# A nanobody against an Ig-like domain of fibroblast growth factor receptor-like 1

## The starting design and its pose

The starting design was a 121-residue nanobody (VHH) set against an Ig-like C2-type domain of human fibroblast growth factor receptor-like 1. The structures and the effects of mutations on binding were all computed, and none was measured experimentally. Residues are numbered sequentially along each chain shown, not by an antibody numbering scheme.

Target sequence: PKMADKVVPRQVARLGRTVRLQCPVEGDPPPLTMWTKDGRTIHSGWSRFRVLPQGLKVKQVEREDAGVYVCKATNGFGSLSVNYTLV

Starting nanobody sequence: QVQLVESGGGSVQAGGSLRLSCAASGVTGELLRMGWFRQAPGKQREFVAAIEMGSGKTYYADSVKGRFTITRDNAKNTMYLQMDSLKPEDTAVYYCNAIIAIPNEGPFPYWGQGTQVTVSS

The predicted pose of the binder on its target:
């Protein structure tokens, strides 16, 4: 997989606002992705978090949302990780 | 430990058919996708076909569309590749691939040892 766009690793968010973290990976076959926050998998049970095909949306940001976010991707040929720090 | 066991390879005349199977065992996470890659002598490994184990969505390399069909059997964690209208260009070692999500660690690819497919003109 390849990164389609440049990413900005340090993300600043305001309380109560929505922030979007990009994971613009491409490849053939299309890559599979998984997001973690501070080492824990973000899944559908996480309120205010929405995993999108090329990103992660964090709605109504709270102080507890600060941390290290990682998008991990693979399509079988290789793997790619993108790290963000949300402050 | 994850094991991928391939079967069904062999030799066939051009125009013939073969059916490959790959069974996954030892899966400790969520089996997301299985697929086939192939490598001919002197060439880089290339994608052939894949199937999402949950949805059944399939993907094919342009070189095999219309000739190869990938299917799955979730009860057995097994996928199949029906290869029809084989050409000498399809000659390669075919590798089974699985992508398994390990909680908190990520999606990881796993590979079989490969099975030889030889198509004679």
């Amino acid at each position: 997989p390849k990164m389609a766009d440049k990413v900005v690793p340090r993300q600043v968010a305001r309380l109560g606002r929505t922030v979007r973290l990009q994971c613009p990976v491409e490849g053939d076959p299309p890559p599979l992705t998984m997001w973690t926050k501070d080492g824990r998998t973000i899944h559908s049970g996480w309120s205010r978090f929405r995993v999108l095909p090329q990103g992660l949306k964090v709605k109504q940001v709270e102080r507890e949302d600060a941390g290290v976010y990682v998008c991990k991707a693979t399509n079988g040929f290789g793997s790619l990780s993108v790290n963000y720090t949300l402050v | 430990q994850v094991q991928l066991v391939e079967s069904g390879g062999g030799s066939v005349q051009a125009g013939g058919s073969l059916r490959l199977s790959c069974a996954a065992s030892g899966v400790t996470g969520e089996l997301l996708r299985m697929g086939w890659f192939r490598q001919a002598p002197g060439k880089q490994r290339e994608f052939v076909a894949a199937i999402e184990m949950g949805s059944g969505k399939t993907y094919y390399a342009d070189s095999v569309k219309g000739r190869f069909t990938i299917t799955r059997d979730n009860a057995k964690n097994t996928m199949y590749l029906q290869m029809d209208s084989l050409k000498p260009e399809d000659t390669a070692v075919y590798y089974c691939n699985a992508i398994i999500a390990i909680p908190n660690e990520g999606p990881f690819p796993y590979w079989g040892q490969g099975t030889q497919v030889t198509v004679s003109s």

In the model, the nanobody covered a patch of strands and their adjoining loops. In CDR1, its Leu32 and Arg33 both rested against the target's own Leu32, and Arg33 also hydrogen-bonded to the backbone of target Pro30. Tyr59 of CDR2 lay against the same proline. From the framework, Phe37 and Phe47 met target Phe77, Phe47 also reached Pro29, and Trp111 covered Gly76.

CDR3 supplied the rest. Its Ile99 sat against target Leu32, Thr74 and Asn75, and its Pro107 against target Met34, Lys72 and Thr74. Between them, the binder's Asn104 lay beside target Gly39 and Arg40 and hydrogen-bonded to Thr41, while the backbone of its Glu105 bonded to target Lys72. Each trial mutated the current lead, meaning the best design up to that point, and was compared with it.

## CDR1 and CDR3 around target Leu32 and Met34

The first trial combined L32I and R33I in CDR1 and was predicted to be very harmful. The nanobody could no longer be placed on the target with confidence, so the starting design remained the current lead. Both original residues had touched target Leu32, and an isoleucine side chain cannot reproduce the hydrogen bond from Arg33 to the target's Pro30 backbone. With both positions changed, however, neither could be assigned the loss.

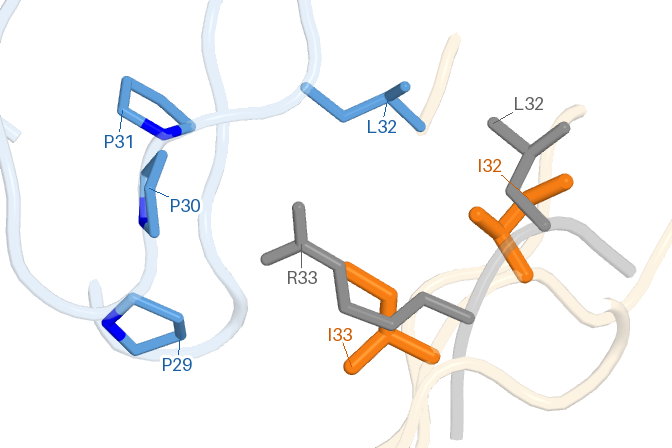
L32I and R33I near target Pro29, Pro30, Pro31 and Leu32, with old side chains in gray, new ones in orange and target residues in blue. Here and below, any dashes link polar atoms that lie close in one sampled model; a bond that most other predictions lack is treated as absent in the text.

P107R, in CDR3, was likewise predicted to do severe harm, and it was discarded. The proline had fitted against target Met34, Lys72 and Thr74, whereas the arginine variant had no reliable bound arrangement. A long, positively charged side chain probably suited neither the nonpolar methionine nor the like-charged lysine.

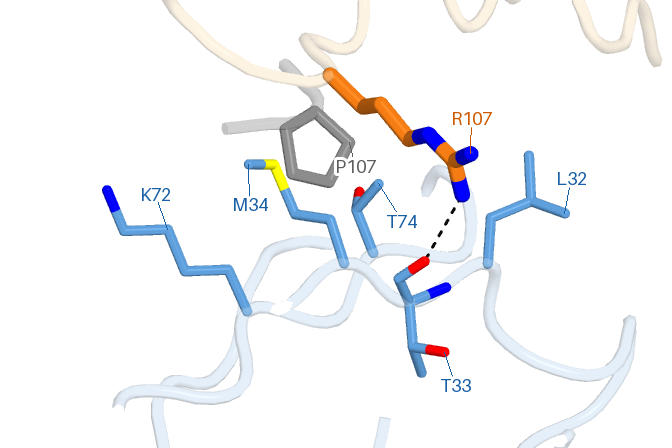
P107R beside target Leu32, Thr33, Met34, Lys72 and Thr74.

Next came R33S alone, for which the prediction was again strongly harmful. The binding mode became uncertain and the current lead was retained. Serine can form hydrogen bonds, but it is presumably too short to reach the backbone of target Pro30 while also covering target Leu32. This trial showed that replacing the binder's Arg33 was sufficient to unsettle the modelled complex.

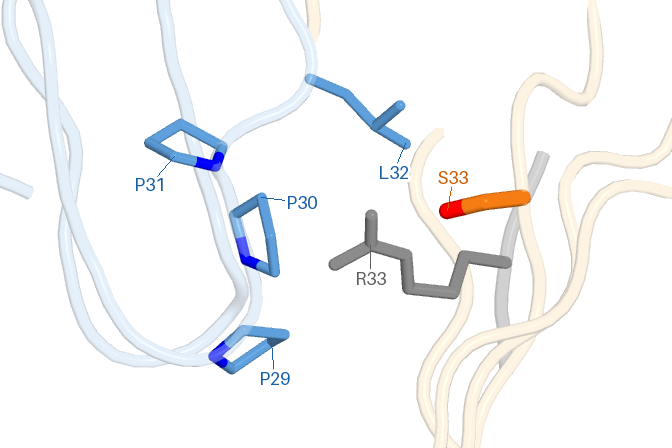
R33S next to target Pro29, Pro30, Pro31 and Leu32.

## The CDR3 loop and its neighbours

P103E, in the middle of CDR3, was predicted to be helpful and became the current lead. The proline had only grazed target Thr41, while the glutamate extended to form a hydrogen bond with target His43. A carboxylate is a natural partner for histidine, but removing a proline also frees the backbone, and either change could have accounted for the gain.

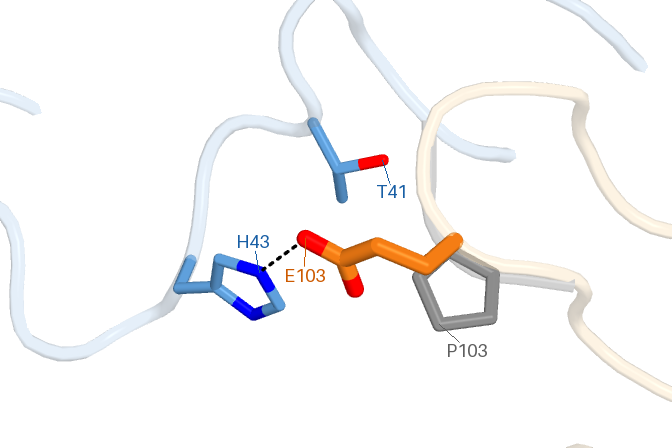
P103E with target Thr41 and His43.

The pair R33H and G106L was predicted to be highly harmful and was not kept. No dependable pose emerged. Histidine lacks the reach with which the binder's Arg33 had met the target's Pro30 backbone, and leucine added bulk where CDR3's Gly106 had just brushed target Met34 and Lys72. Either mutation might have been responsible.

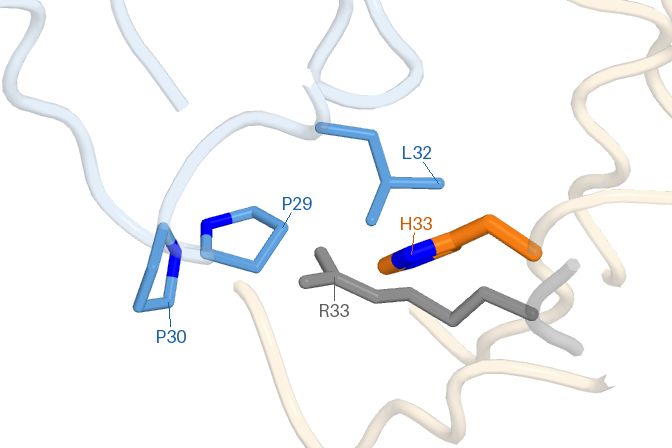
R33H near target Pro29, Pro30 and Leu32.

Together, L32V and P107L were predicted to be harmless, though no improvement, so the current lead stood. The binder's Val32 still touched target Leu32. Its Leu107 kept contact with target Met34 and Thr74, but exchanged Lys72 and Ala73 for Leu32 and Thr33. Elsewhere, the binder's Asn97 and Ile99 moved against target Gly76, with Asn97 bonding to its backbone, while Phe47 lost touch with target Phe77. At least in this pairing, position 107 accepted an uncharged, nonpolar replacement, with gains and losses apparently in balance.

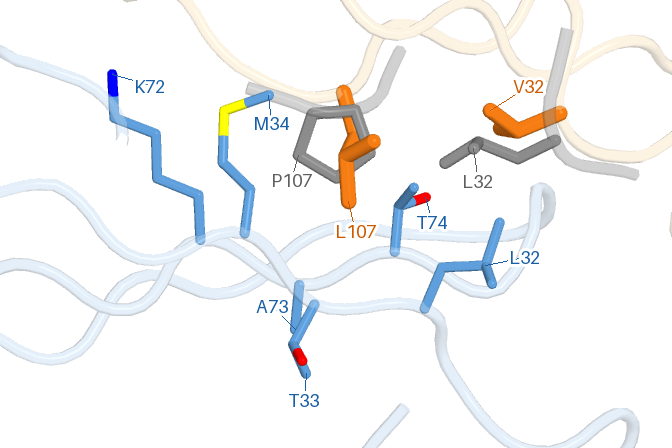
P107L and L32V among target Leu32, Thr33, Met34, Lys72, Ala73 and Thr74.

E105Q had essentially no predicted effect and was not carried forward. The glutamine kept the hydrogen bond that this CDR3 position made to target Lys72. Although a glutamate near a lysine might suggest a salt bridge, the bond came from the binder's backbone, which probably explains why the charge was dispensable.

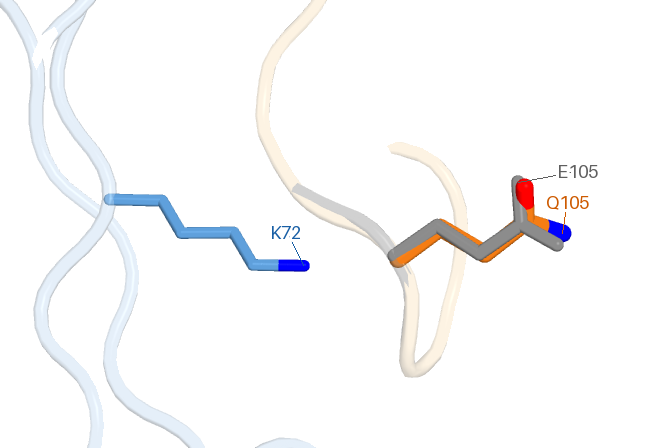
E105Q beside target Lys72.

## The three CDRs, from target Asp28 to Gly76

In CDR2, Y59S was predicted to be harmless, and the current lead stayed as it was. The tyrosine ring had lain against target Pro30, and serine made no lasting contact with the target. Aromatic rings often stack well on prolines, but this particular contact appeared to contribute little.

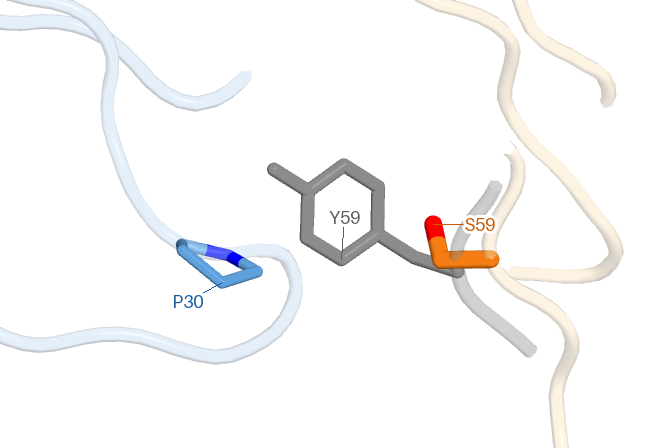
Y59S near target Pro30.

G106S, in CDR3, was predicted to be severely harmful and was rejected. The glycine had made only glancing contact with target Met34 and Lys72, yet with serine the complex could not be modelled confidently. Lost contacts hardly explain such a result. More likely there was no room for a side chain, or the loop needed a backbone conformation that only glycine adopts readily.

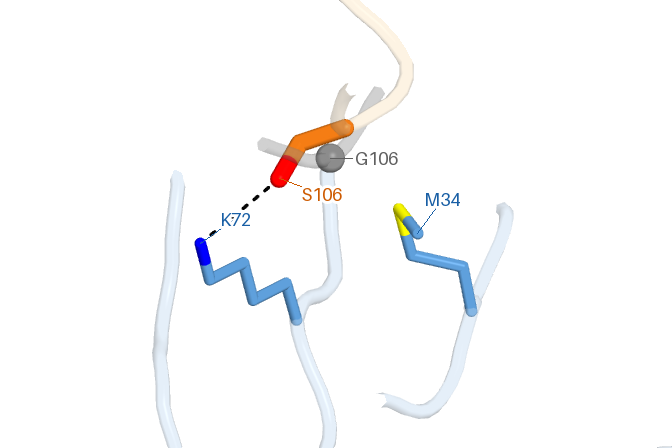
G106S beside target Met34 and Lys72.

The CDR1 mutation L32W was predicted to be helpful, and it joined Glu103 in a new current lead. Where the binder's leucine had touched only target Leu32, the tryptophan spread along the strand over Leu32, Thr33 and Met34. Its broad indole ring probably buried more of this largely nonpolar surface than either leucine or valine could.

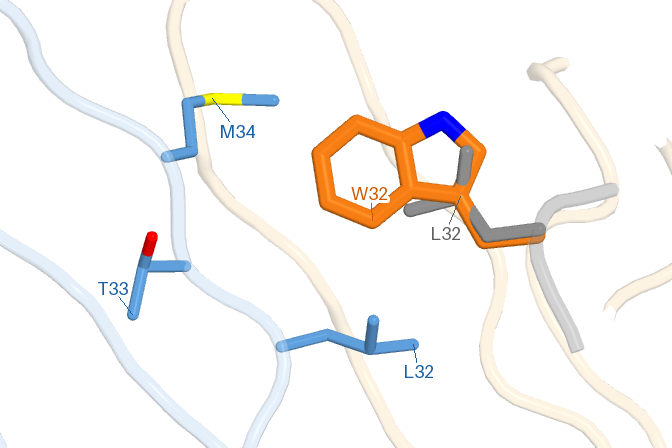
L32W against target Leu32, Thr33 and Met34.

Combining the reversion W32L with G106M gave a strongly harmful prediction, and the tryptophan lead was kept. The variant lacked a trustworthy pose. It gave up the wider coverage of the target strand and put a long side chain at the binder's Gly106, next to target Met34 and Lys72. Earlier designs had docked well with leucine at position 32, while even serine had not been tolerated at 106, so the methionine was the likelier cause.

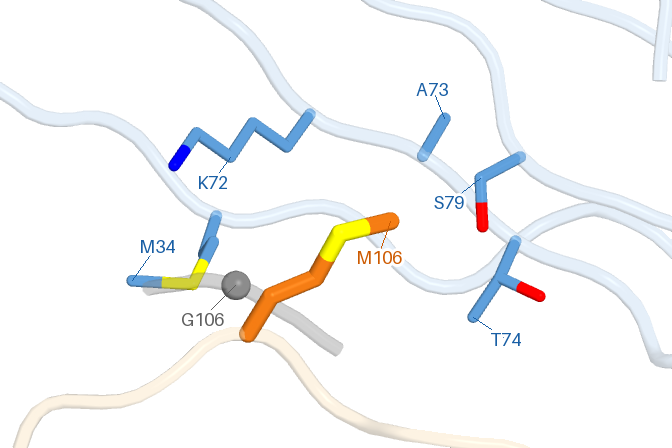
G106M near target Met34, Lys72, Ala73, Thr74 and Ser79.

Y59R in CDR2 and P109D in CDR3 were jointly predicted to be helpful, and both passed into the current lead. The binder's Arg59 kept the tyrosine's contact with target Pro30, extended it to Pro29 and formed a salt bridge with Asp28. Its Pro109 had simply rested on target Thr74 and Gly76, whereas Asp109 stayed against Thr74 and hydrogen-bonded both to it and to the Gly76 backbone.

The framework adjusted as well: Phe37 gained target Gly76, while Arg45 lost target Phe77 and Phe47 lost target Asp28. Both mutations gave polar target groups a complementary partner, but this trial could not divide the credit between them.

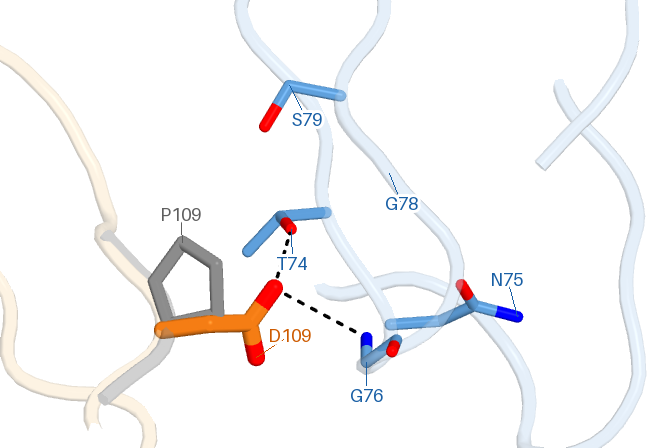
P109D with target Thr74, Asn75, Gly76, Gly78 and Ser79.

## The central strands and flanking loops

I99M, near the start of CDR3, was predicted to be very harmful and was dropped. Methionine touched the same target residues as isoleucine, namely Leu32, Thr74 and Asn75, so the contacts did not explain the outcome. The compact, branched isoleucine may have filled this space more snugly, or held the loop more firmly, than a flexible chain.

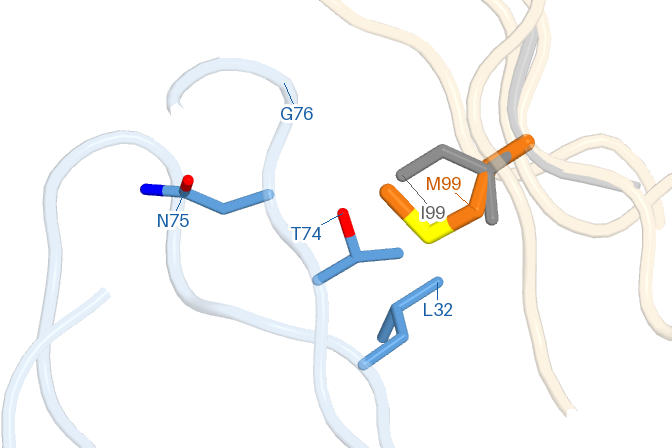
I99M against target Leu32, Thr74, Asn75 and Gly76.

Substantial harm was also predicted for R59S with A101I, which left the current lead in place. In CDR2, serine lost the salt bridge to target Asp28 and the contacts with Pro29 and Pro30. In CDR3, Ala101 had skimmed target Met34, but the larger isoleucine pressed against target Leu32.

Other contacts shifted too. The binder's Trp32 left target Thr33 and Met34, its Arg33 left target Leu32 and gained a bond to the Asn75 backbone, and its Pro107 picked up target Met34. The lost salt bridge and crowding of CDR1 by Ile101 were both plausible causes, and the trial did not separate them.

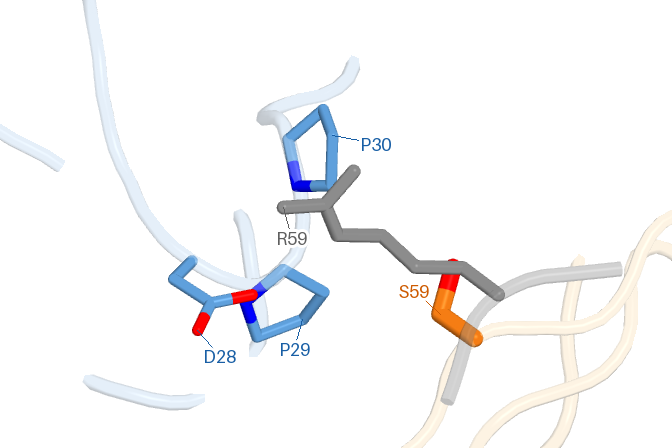
R59S near target Asp28, Pro29 and Pro30.

The trial pairing R33Y with P107V was predicted to be extremely harmful, and neither mutation was retained. The model did not settle on a credible complex. In the current lead, Arg33 lay against target Pro29 and Leu32 while bonding to the Pro30 backbone, and Pro107 met target Lys72 and Thr74. The result fitted a need for arginine at position 33, although the valine could also have contributed.

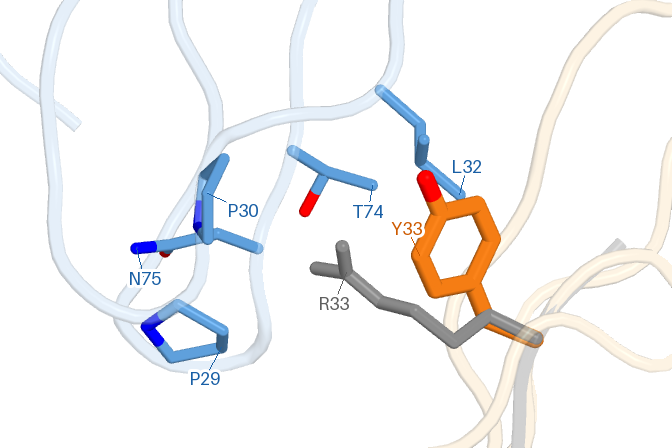
R33Y, with the variant laid onto the earlier design's pose, near target Pro29, Pro30, Leu32, Thr74 and Asn75.

For N104P in CDR3, the predicted harm was large, and the asparagine was kept. It had lain against target Arg40 and gripped Thr41 through hydrogen bonds involving both backbone and side-chain groups. Proline, which has neither a backbone NH nor a polar side chain, made only faint contact with target Met34, Thr36, Gly39, Thr41 and Lys72. New contacts from the binder's Glu103 to target Thr41 and from its Pro107 to target Met34 evidently did not compensate.

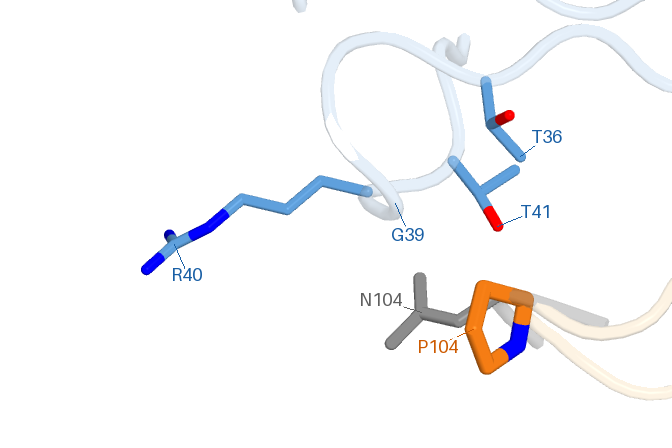
N104P beside target Thr36, Gly39, Arg40 and Thr41.

I99N was predicted to be harmful, though less so than methionine at the same CDR3 position, and it was set aside. Asparagine retained contact with target Leu32 but no longer reached Thr74 or Asn75. Since the nonpolar methionine had fared worse, polarity could not be the whole explanation, and the site seemed to favor the particular shape of isoleucine.

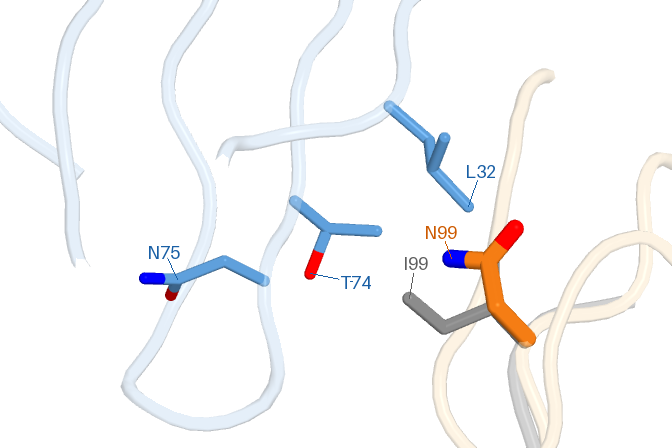
I99N near target Leu32, Thr74 and Asn75.

The prediction for D109S, toward the end of CDR3, was also harmful, so the aspartate stayed. Serine rested on target Gly76 and still bonded to its backbone, but lost both the hydrogen bond and the contact with Thr74. In the framework, Arg45 regained target Phe77, while Phe47 lost it and Phe37 lost target Gly76. This single mutation supported a contribution from Asp109 itself, probably because its carboxylate could bridge target Thr74 and Gly76.

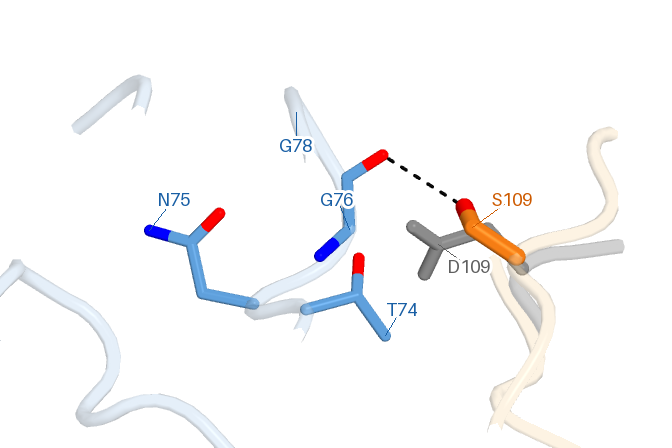
D109S with target Thr74, Asn75, Gly76 and Gly78.

E103I was predicted to be harmless but offered no gain, and the current lead kept its glutamate. Isoleucine gave up the hydrogen bond and contact with target His43 and only brushed Met34 and Thr41. That bond therefore appeared dispensable, which suggested that the earlier benefit of P103E owed more to removing proline from CDR3.

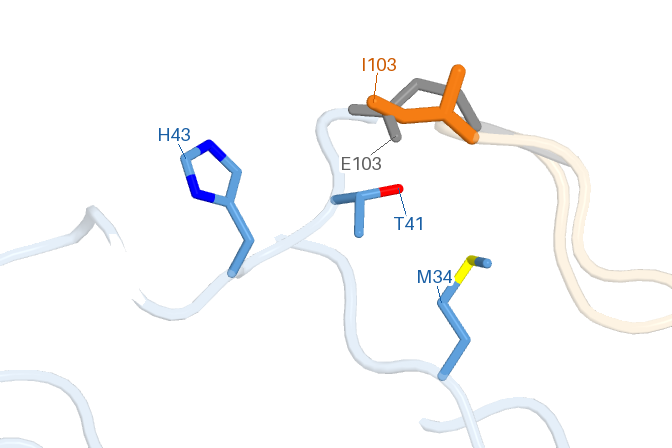
E103I near target Met34, Thr41 and His43.

## The resulting interface

The best design overall carried L32W, Y59R, P103E and P109D. It was predicted to bind far better than the starting nanobody, and its interface was modelled with confidence.

Final nanobody sequence: QVQLVESGGGSVQAGGSLRLSCAASGVTGELWRMGWFRQAPGKQREFVAAIEMGSGKTRYADSVKGRFTITRDNAKNTMYLQMDSLKPEDTAVYYCNAIIAIENEGPFDYWGQGTQVTVSS

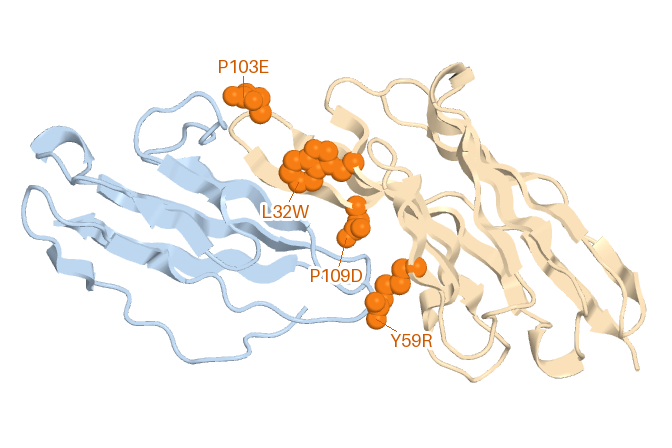
The whole final complex, with the target in pale blue, the nanobody in pale orange and the side chains that differ from the start as orange spheres.

On the target's Leu32 to Met34 strand, the predictions favored a broad aromatic side chain at binder position 32. They favored arginine at 33, reaching the target's Pro30 backbone, and the compact isoleucine at 99, against target Leu32, Thr74 and Asn75. Position 107 suited proline, with leucine tolerated in one pairing. The framework's Phe37, Phe47 and Trp111 covered target Pro29, Gly76 and Phe77, but were never mutated.

Around this nonpolar centre, the predictions favored well-placed polar groups: Asn104 for target Thr41, and Asp109 for target Thr74 and the Gly76 backbone. Arg59 complemented target Asp28, although its effect was never isolated. There was latitude at position 105, which bonded through its backbone, and at 103, where glutamate and isoleucine served about equally.

The predictions argued against replacing the binder's Arg33 or Ile99, placing proline at 103 or 104, shortening Asp109 to serine, or putting arginine at 107 beside target Lys72. They also argued against adding even a small side chain at Gly106, despite how lightly that residue touched the target.